# Mutating a minibinder against an OmpA family protein

The target was an OmpA family protein from Acetobacteraceae, or possibly one domain of it. Its binding site combined a short strand bearing aromatic side chains with neighboring loops and helices.

Target sequence: MRMPKPRRPRRLILLLPLLAGLAACNGWWHQELSDYPVFFTPGSAALDQTAQAVIQVAADYAKAHPRQQVVVTGYADATGSTPANLALSDQRAQAVTDQLVTDGVERGRIRHNAHGATDTLLSGQADRRVDIQIGG

Starting binder, 86 residues: EIDKEIKKKVEKEVKKVLKKNGLDEKDFELKEVYERKSGSKYPQYFFEYEYEKDGYIYKLFAQVVKPKGKVNITPLLEKKKKEENQ

Structure prediction before any mutation:
């Protein structure tokens, strides 16, 4: 008399991580944003009313926390040449820096960086931005 | 739990931008709404809409901030040719 051994269950779980990974690309870019992201239209470094409101709130926070660094990093989407993307990202970071100064942040507290093109996560709109980081 | 005032104003501003561009808000699908409160003394909201027509993908992105009770919103519309599968 011989009883067959139960077989191990099939490994269906291996397929689910691949599907979850693909789904994760759809909405996760917003979790990588700084606390004060400023967005731009293509080819522009102009600050609209919403950008000015975000910068004003960041400036108010920076003034309330005078020991914290203010880091301004500009980005461009992946279109155009590397020198053009560096120049545009620098223009964006400079525009935000100048507005922070206008709103009362001491220029000596602000470091700005031009990153140029960034890896496209989900959309070119998310890549056309300046990140303002205060603290850390 | 997005503030009803913010939803109403976003819908109004989105409708205006779409009409200005000859598009109908009824065709757009709201894909994502995100709220951020971390590290900031004011909430931020991000709205993403999509619509596909005639080989083009239309994306509308709106950042919303409400410092001192005043809603600031800028809807940004992007039109891209749909990428072909390789």
């Amino acid at each position: 008399m011989r009883m067959p051994k139960p077989r191990r269950p099939r490994r269906l779980i291996l397929l689910l991580p691949l599907l979850a990974g693909l789904a994760a690309c759809n909405g996760w870019w917003h979790q990588e944003l700084s606390d004060y992201p400023v967005f731009f239209t293509p080819g522009s470094a102009a600050l609209d009313q919403t950008a000015q409101a975000v910068i004003q709130v960041a400036a108010d926070y920076a003034k309330a926390h005078p020991r914290q660094q203010v880091v301004v990093t500009g980005y461009a989407d992946a279109t155009g040449s590397t020198p053009a993307n560096l120049a545009l990202s620098d223009q964006r970071a400079q525009a935000v820096t100048d507005q922070l100064v206008t709103d009362g942040v001491e220029r000596g507290r602000i470091r700005h960086n031009a990153h140029g093109a960034t890896d496209t996560l989900l959309s070119g709109q998310a890549d056309r931005r300046v990140d303002i980081q205060i603290g850390g | 739990e997005i503030d009803k005032e913010i939803k109403k104003k976003v819908e109004k501003e989105v409708k205006k931008v779409l009409k200005k561009n000859g598009l109908d808000e009824k065709d757009f699908e709201l894909k994502e709404v995100y709220e951020r409160k971390s590290g900031s003394k004011y909430p931020q909201y991000f709205f993403e809409y999509e619509y596909e027509k005639d080989g083009y993908i239309y994306k509308l992105f709106a950042q919303v901030v409400k410092p001192k009770g005043k809603v600031n919103i800028t809807p940004l519309l992007e039109k891209k040719k749909k990428e072909e599968n390789q």

All structures and binding outcomes here were computed from a model's assessment of the interface, not measured. Target residues are labeled as such; all others belong to the binder, whose starting sequence served as the first lead.

## Design 1: K41Y and V65L

Relative to the starting binder, K41Y with V65L sharply lowered predicted affinity. Loop residue K41 had made no stable contact, whereas V65, on strand 3, had rested against target helix residues A53 and V54. The variant could not be placed reliably. Leucine may have crowded the helix, but its effect was not isolated.

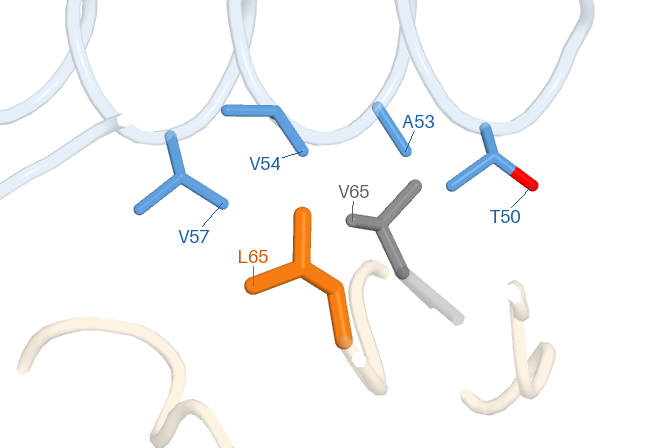
V65L near target A53 and V54, with the old side chain gray, the new one orange and target residues blue. In every panel, a dashed line is a polar contact in that particular model; the text follows the consensus of the predictions, so the two can differ.

## Design 2: V65N

Introduced alone, V65N severely compromised predicted affinity, leaving no dependable binding pose. Asparagine is close to valine in size but polar, which suggested that the patch at target A53 and V54 needed a nonpolar partner.

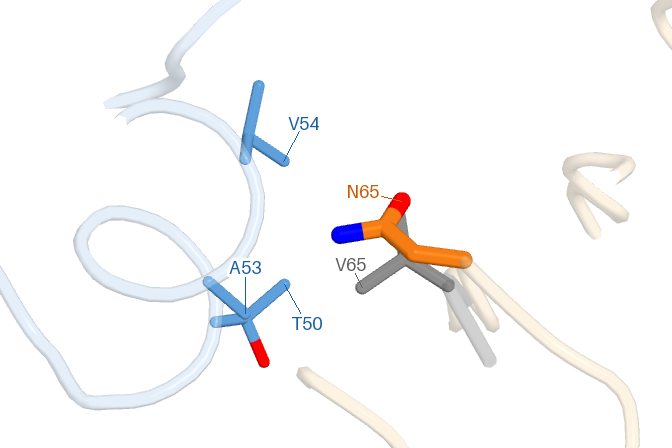
V65N overlaid on the lead's pose, beside target T50, A53 and V54.

## Design 3: Q44N and Q63W

The predicted change in binding for Q44N with Q63W was a decrease. Loop residue 44 kept its hydrogen bond to the backbone of target D35. On strand 3, tryptophan packed against target L33, P37 and F39 but gave up glutamine's bond to the target P37 backbone. The binder shifted, and I73 and T74 also lost hydrogen bonds, perhaps a cost of accommodating the ring.

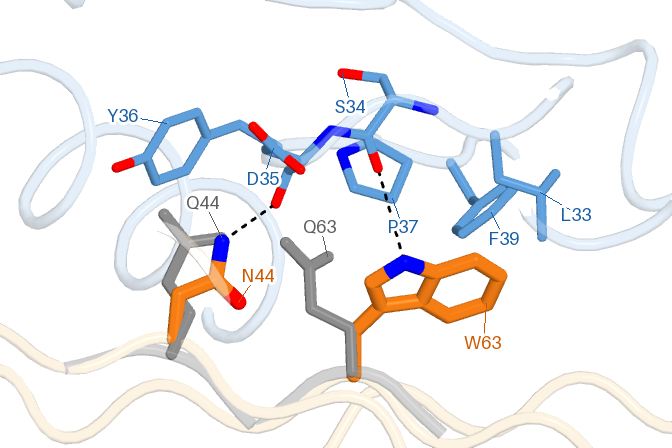
Q63W and Q44N near target L33, D35, P37 and F39, with the lead overlaid on the new pose.

## Design 4: Q44W and E48K

Q44W with E48K was predicted to bind far more loosely than the current lead. Q44 had hydrogen-bonded to the target D35 backbone, and E48, on strand 2, to target W29. No reliable complex emerged; added bulk, reversed charge or both could have been responsible.

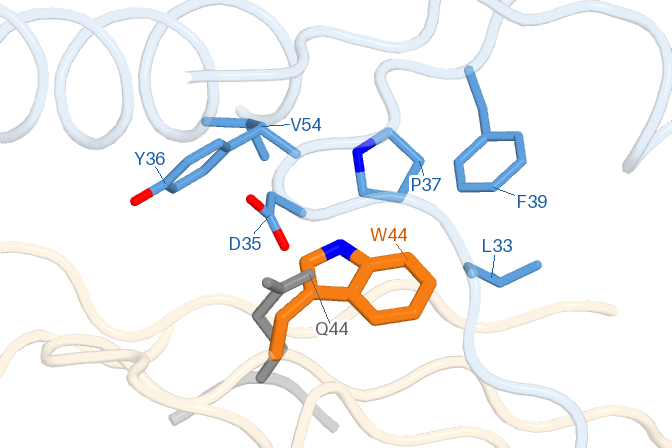
Q44W near target D35, Y36 and P37.

## Design 5: R36I

With R36I included, the binder was expected to fall far short of the current lead. This loop arginine had hydrogen-bonded to the backbone of target H30, L33 and S34 and formed a salt bridge with target D35. Isoleucine's side chain can do neither, a plausible reason why the variant found no convincing pose.

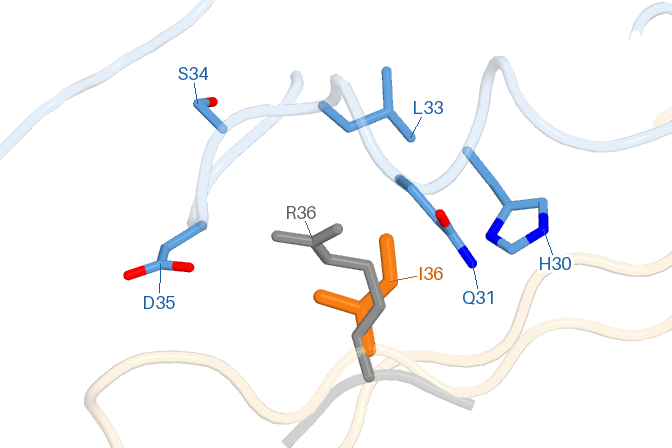
R36I overlaid on the lead's pose, beside target H30, L33, S34 and D35.

## Design 6: V65Y and E78Q

The variant carrying V65Y and E78Q bound much worse in the prediction, and its placement was uncertain. Tyrosine may have been too large for valine's place against target A53 and V54. Meanwhile, glutamine removed the charge that had paired E78, on strand 4, with target R128.

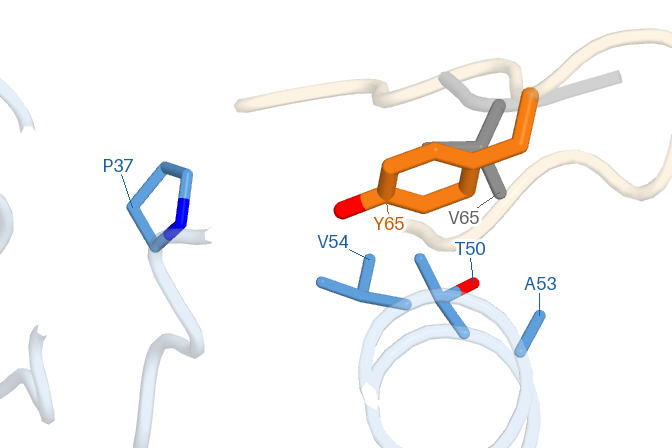
V65Y overlaid on the lead's pose, beside target T50, A53 and V54.

## Design 7: F61M

Against the current lead, F61M kept predicted affinity near baseline. F61, on strand 3, had touched target W29, F39 and Q125; methionine touched target W29 and L33. As the binder shifted, T74 lost hydrogen bonds, while L76 gained packing against target W29, F39 and A126, possibly in compensation. The mutation was not retained.

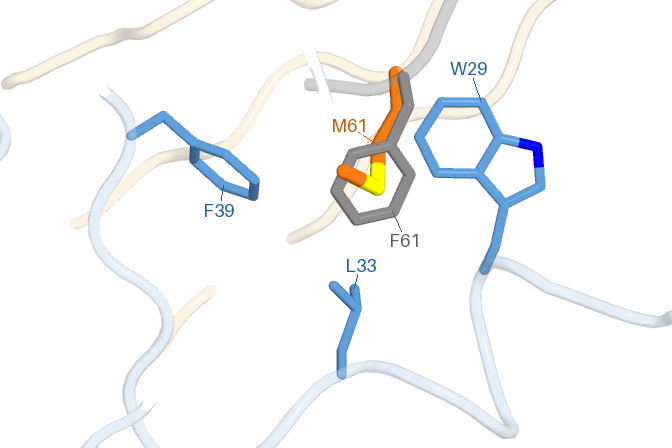
F61M near target W29, L33 and F39, with the lead overlaid on the new pose.

## Design 8: E78P

Placed in strand 4, E78P gave a greatly reduced predicted affinity and no trustworthy pose. Proline could not preserve the salt bridge to target R128 and, lacking a backbone amide hydrogen, may also have disturbed the strand.

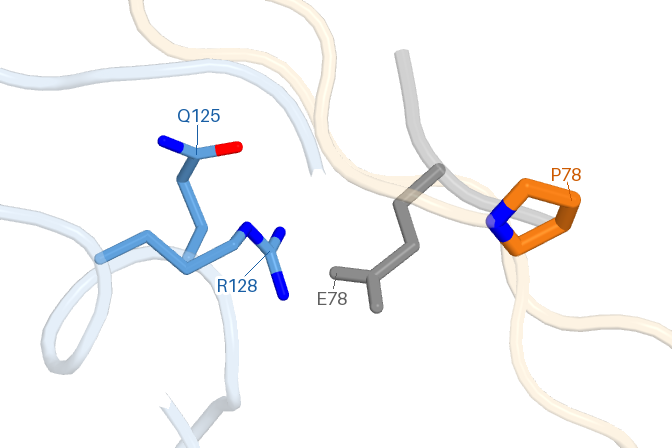
E78P overlaid on the lead's pose, beside target Q125 and R128.

## Design 9: Y42P and T74V

For Y42P with T74V, computed binding decreased. Loop residue 42 exchanged contact with target V57 for target Y61. T74, on strand 4, had hydrogen-bonded to target D48 and T50, whereas valine lay against target F39. In the shifted pose K41 gained a salt bridge to target D35, apparently too little to offset the other changes.

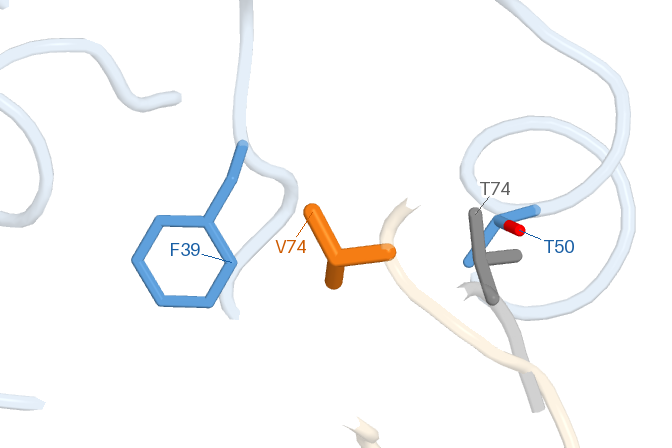
T74V near target F39 and T50, with the lead overlaid on the new pose.

## Design 10: F46R and Q63N

F46R with Q63N was modelled as much looser than the current lead, without a well-defined pose. F46, on strand 2, had covered target L33, P37 and F39, a nonpolar surface ill suited to a charge. The shorter N63 might also have failed to reach the target P37 backbone.

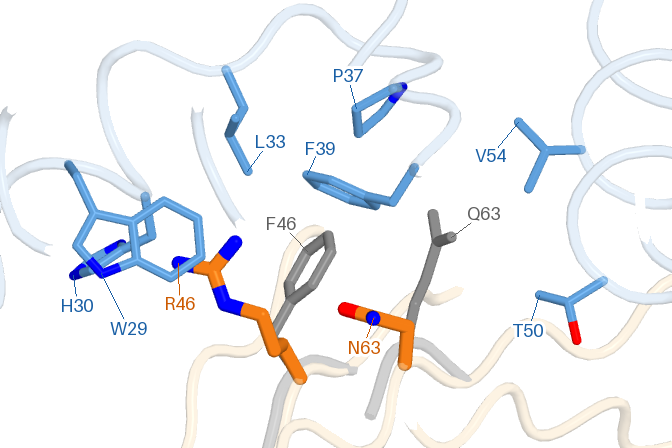
F46R and Q63N overlaid on the lead's pose, beside target L33, P37 and F39.

## Design 11: Y34K

With Y34K in place, the binder was expected to outbind the current lead. Lysine, on strand 1, packed against target H30 as tyrosine had, but the pose shifted. K37 gained a salt bridge to target D35 and R36 packed against target H30, while F46 left target L33, and I73 and T74 lost hydrogen bonds. The benefit may therefore have been indirect. This variant became the current lead.

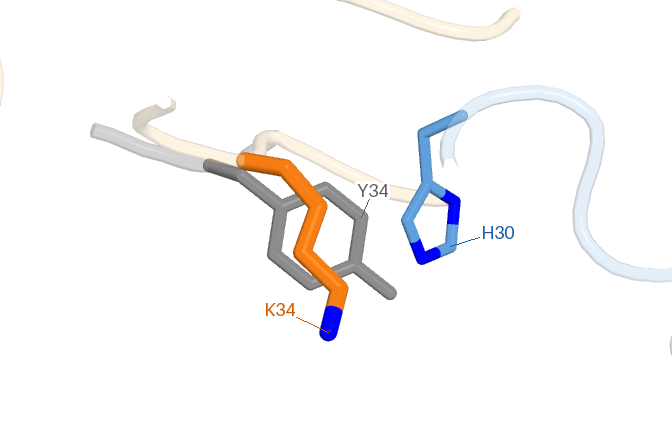
Y34K beside target H30, with the previous lead overlaid on the new pose.

## Design 12: R36K and S40V

The variant adding R36K and S40V was predicted to bind far worse. Lysine traded arginine's bonds to the backbone of target H30 and L33 for a salt bridge with target D35. Loop residue S40 had packed against target Y61, which valine only grazed. The binder moved, separating K34 from target H30 and K37 from target D35, which may have undone the preceding gain.

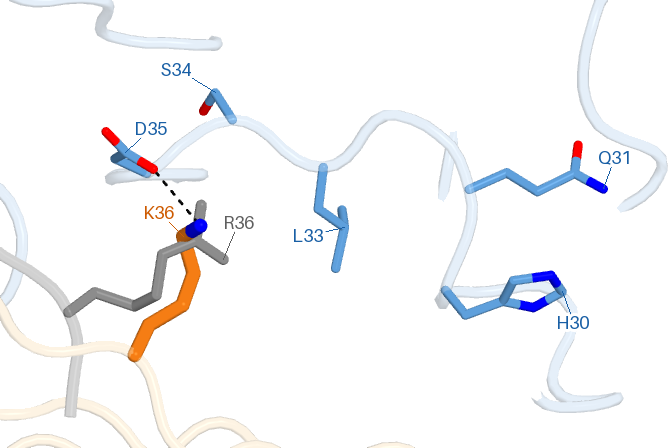
R36K near target H30, L33 and D35.

## Design 13: E11K and R36K

Compared with the current lead, E11K with R36K raised predicted affinity. Position 11, in helix 1, had no stable target contact before or after. K36 again gave up the backbone hydrogen bonds and lay against target D35. These contacts did not explain the gain, although the contrast with design 12 suggested that S40V had hurt, E11K had helped, or both. The two mutations joined Y34K in the current lead.

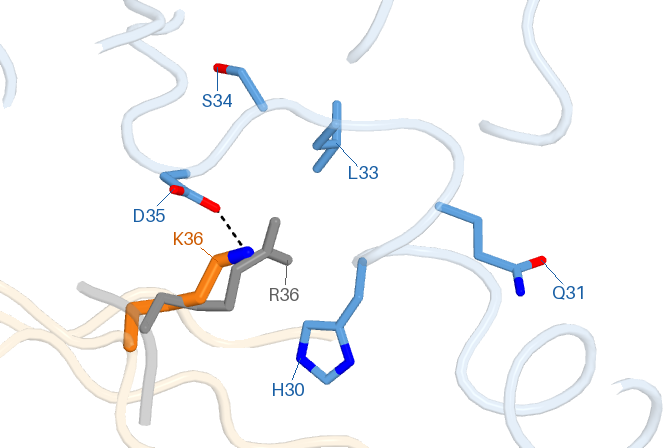
R36K alongside target H30, L33, S34 and D35.

## Design 14: E78D

Introduced into this lead, E78D weakened predicted affinity. By now E78 only brushed target W29, L121 and S123; the shorter aspartate packed against target L122. The accompanying shift parted S40, Y42 and V65 from target Y61, D60 and V54, respectively, suggesting a poorer fit along that helix.

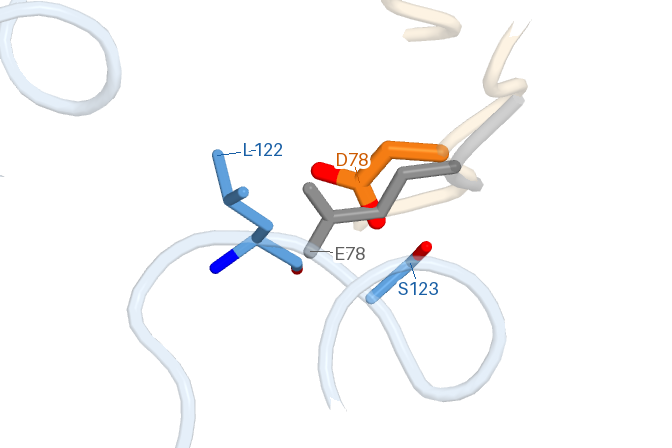
E78D near target L122 and S123, with the lead overlaid on the new pose.

## Design 15: F46A and T74S

The computed effect of F46A with T74S was a large decrease in binding, with no reliable pose. F46 had packed against target H30 and P37, and T74 against target F39. Both replacements removed nonpolar surface, probably leaving the target strand poorly covered.

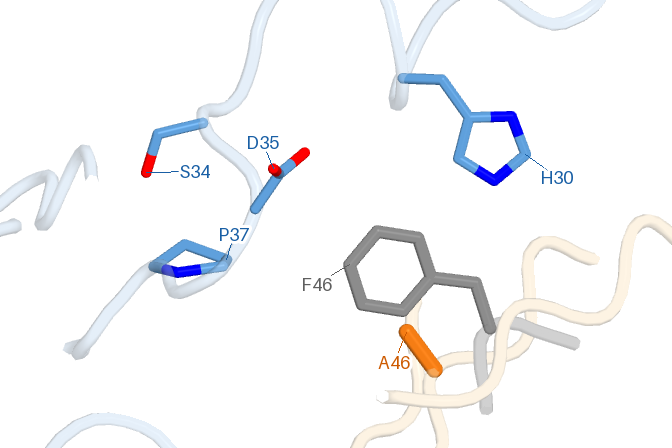
F46A overlaid on the lead's pose, beside target H30 and P37.

## Design 16: I73N

I73N emerged from the prediction far looser than the current lead. Isoleucine, on strand 4, had scarcely touched target T50, to which N73 made a hydrogen bond through its backbone. However, the binder shifted, and S40, Y42 and Q44 lost packing against target Y61, D60 and Y36, respectively. Isoleucine may have been supporting the binder's own sheet.

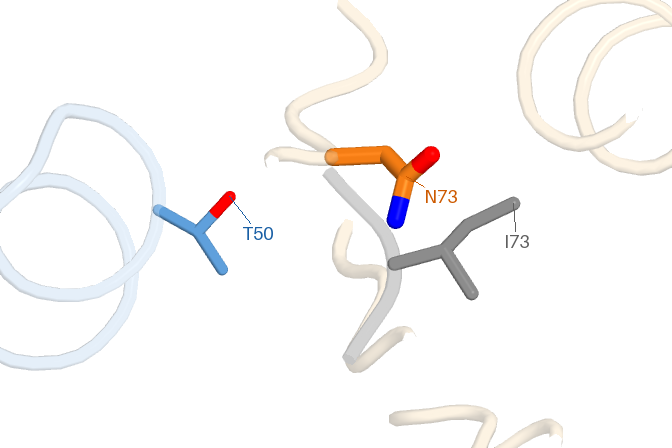
I73N beside target T50.

## Design 17: N72P and E78D

The variant with N72P and E78D was expected to bind much worse. N72, on strand 4, had rested on target T50 and A53; proline met target Q49 and made a backbone hydrogen bond to target T50. D78 hardly reached target G124. The pose changed, and S40, Y42 and Q44 lost the same packing as in design 16. Since E78D alone had cost less, proline probably added to the loss.

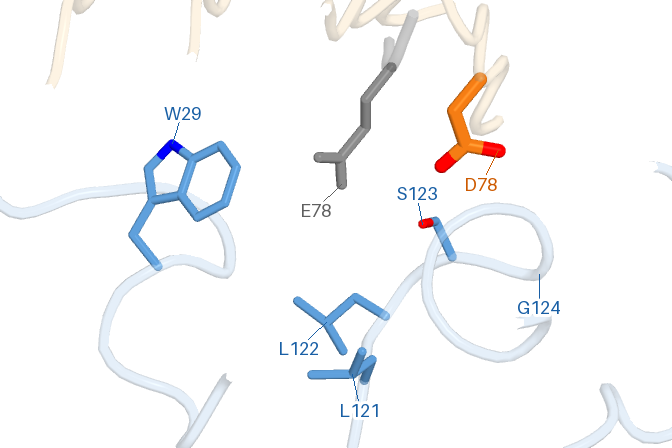
E78D near target W29, L121, S123 and G124.

## The final design and the target's preferences

Design 13, carrying E11K, Y34K and R36K, was the best overall, with predicted binding far better than that of the starting binder.

Final sequence: EIDKEIKKKVKKEVKKVLKKNGLDEKDFELKEVKEKKSGSKYPQYFFEYEYEKDGYIYKLFAQVVKPKGKVNITPLLEKKKKEENQ

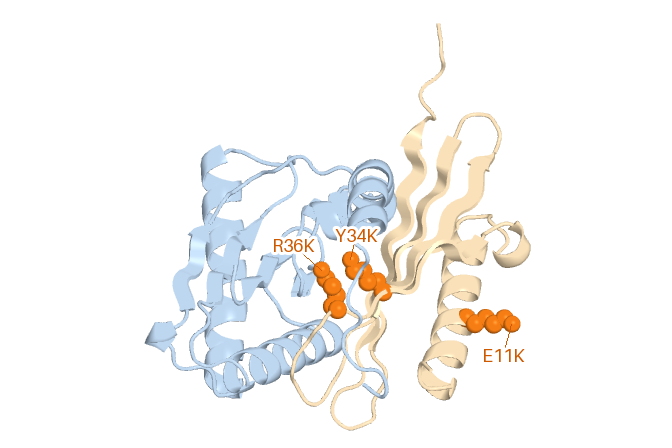
The final complex, with the target pale blue, the binder pale orange and the mutated side chains as orange spheres.

The predictions favored a sheet presenting nonpolar surface to target W29, L33, P37 and F39, supplied by F46, F61, T74 and L76, with methionine tolerated at 61. Against the target helix they favored a small hydrophobic residue, V65, flanked by Y42, P67 and N72. Glutamines at 44 and 63 provided hydrogen bonds to the target backbone. Near target H30 and acidic D35, the preferred binder carried lysines at 34 and 36, although K36 was favorable only in the design that also had K11 and kept S40.

The predictions disfavored asparagine at 65 or 73, isoleucine at 36, and proline or aspartate at 78. With less certainty, because these mutations came in pairs, they also argued against extra bulk at 44, 63 or 65, loss of the ring at 46, and proline at 42 or 72.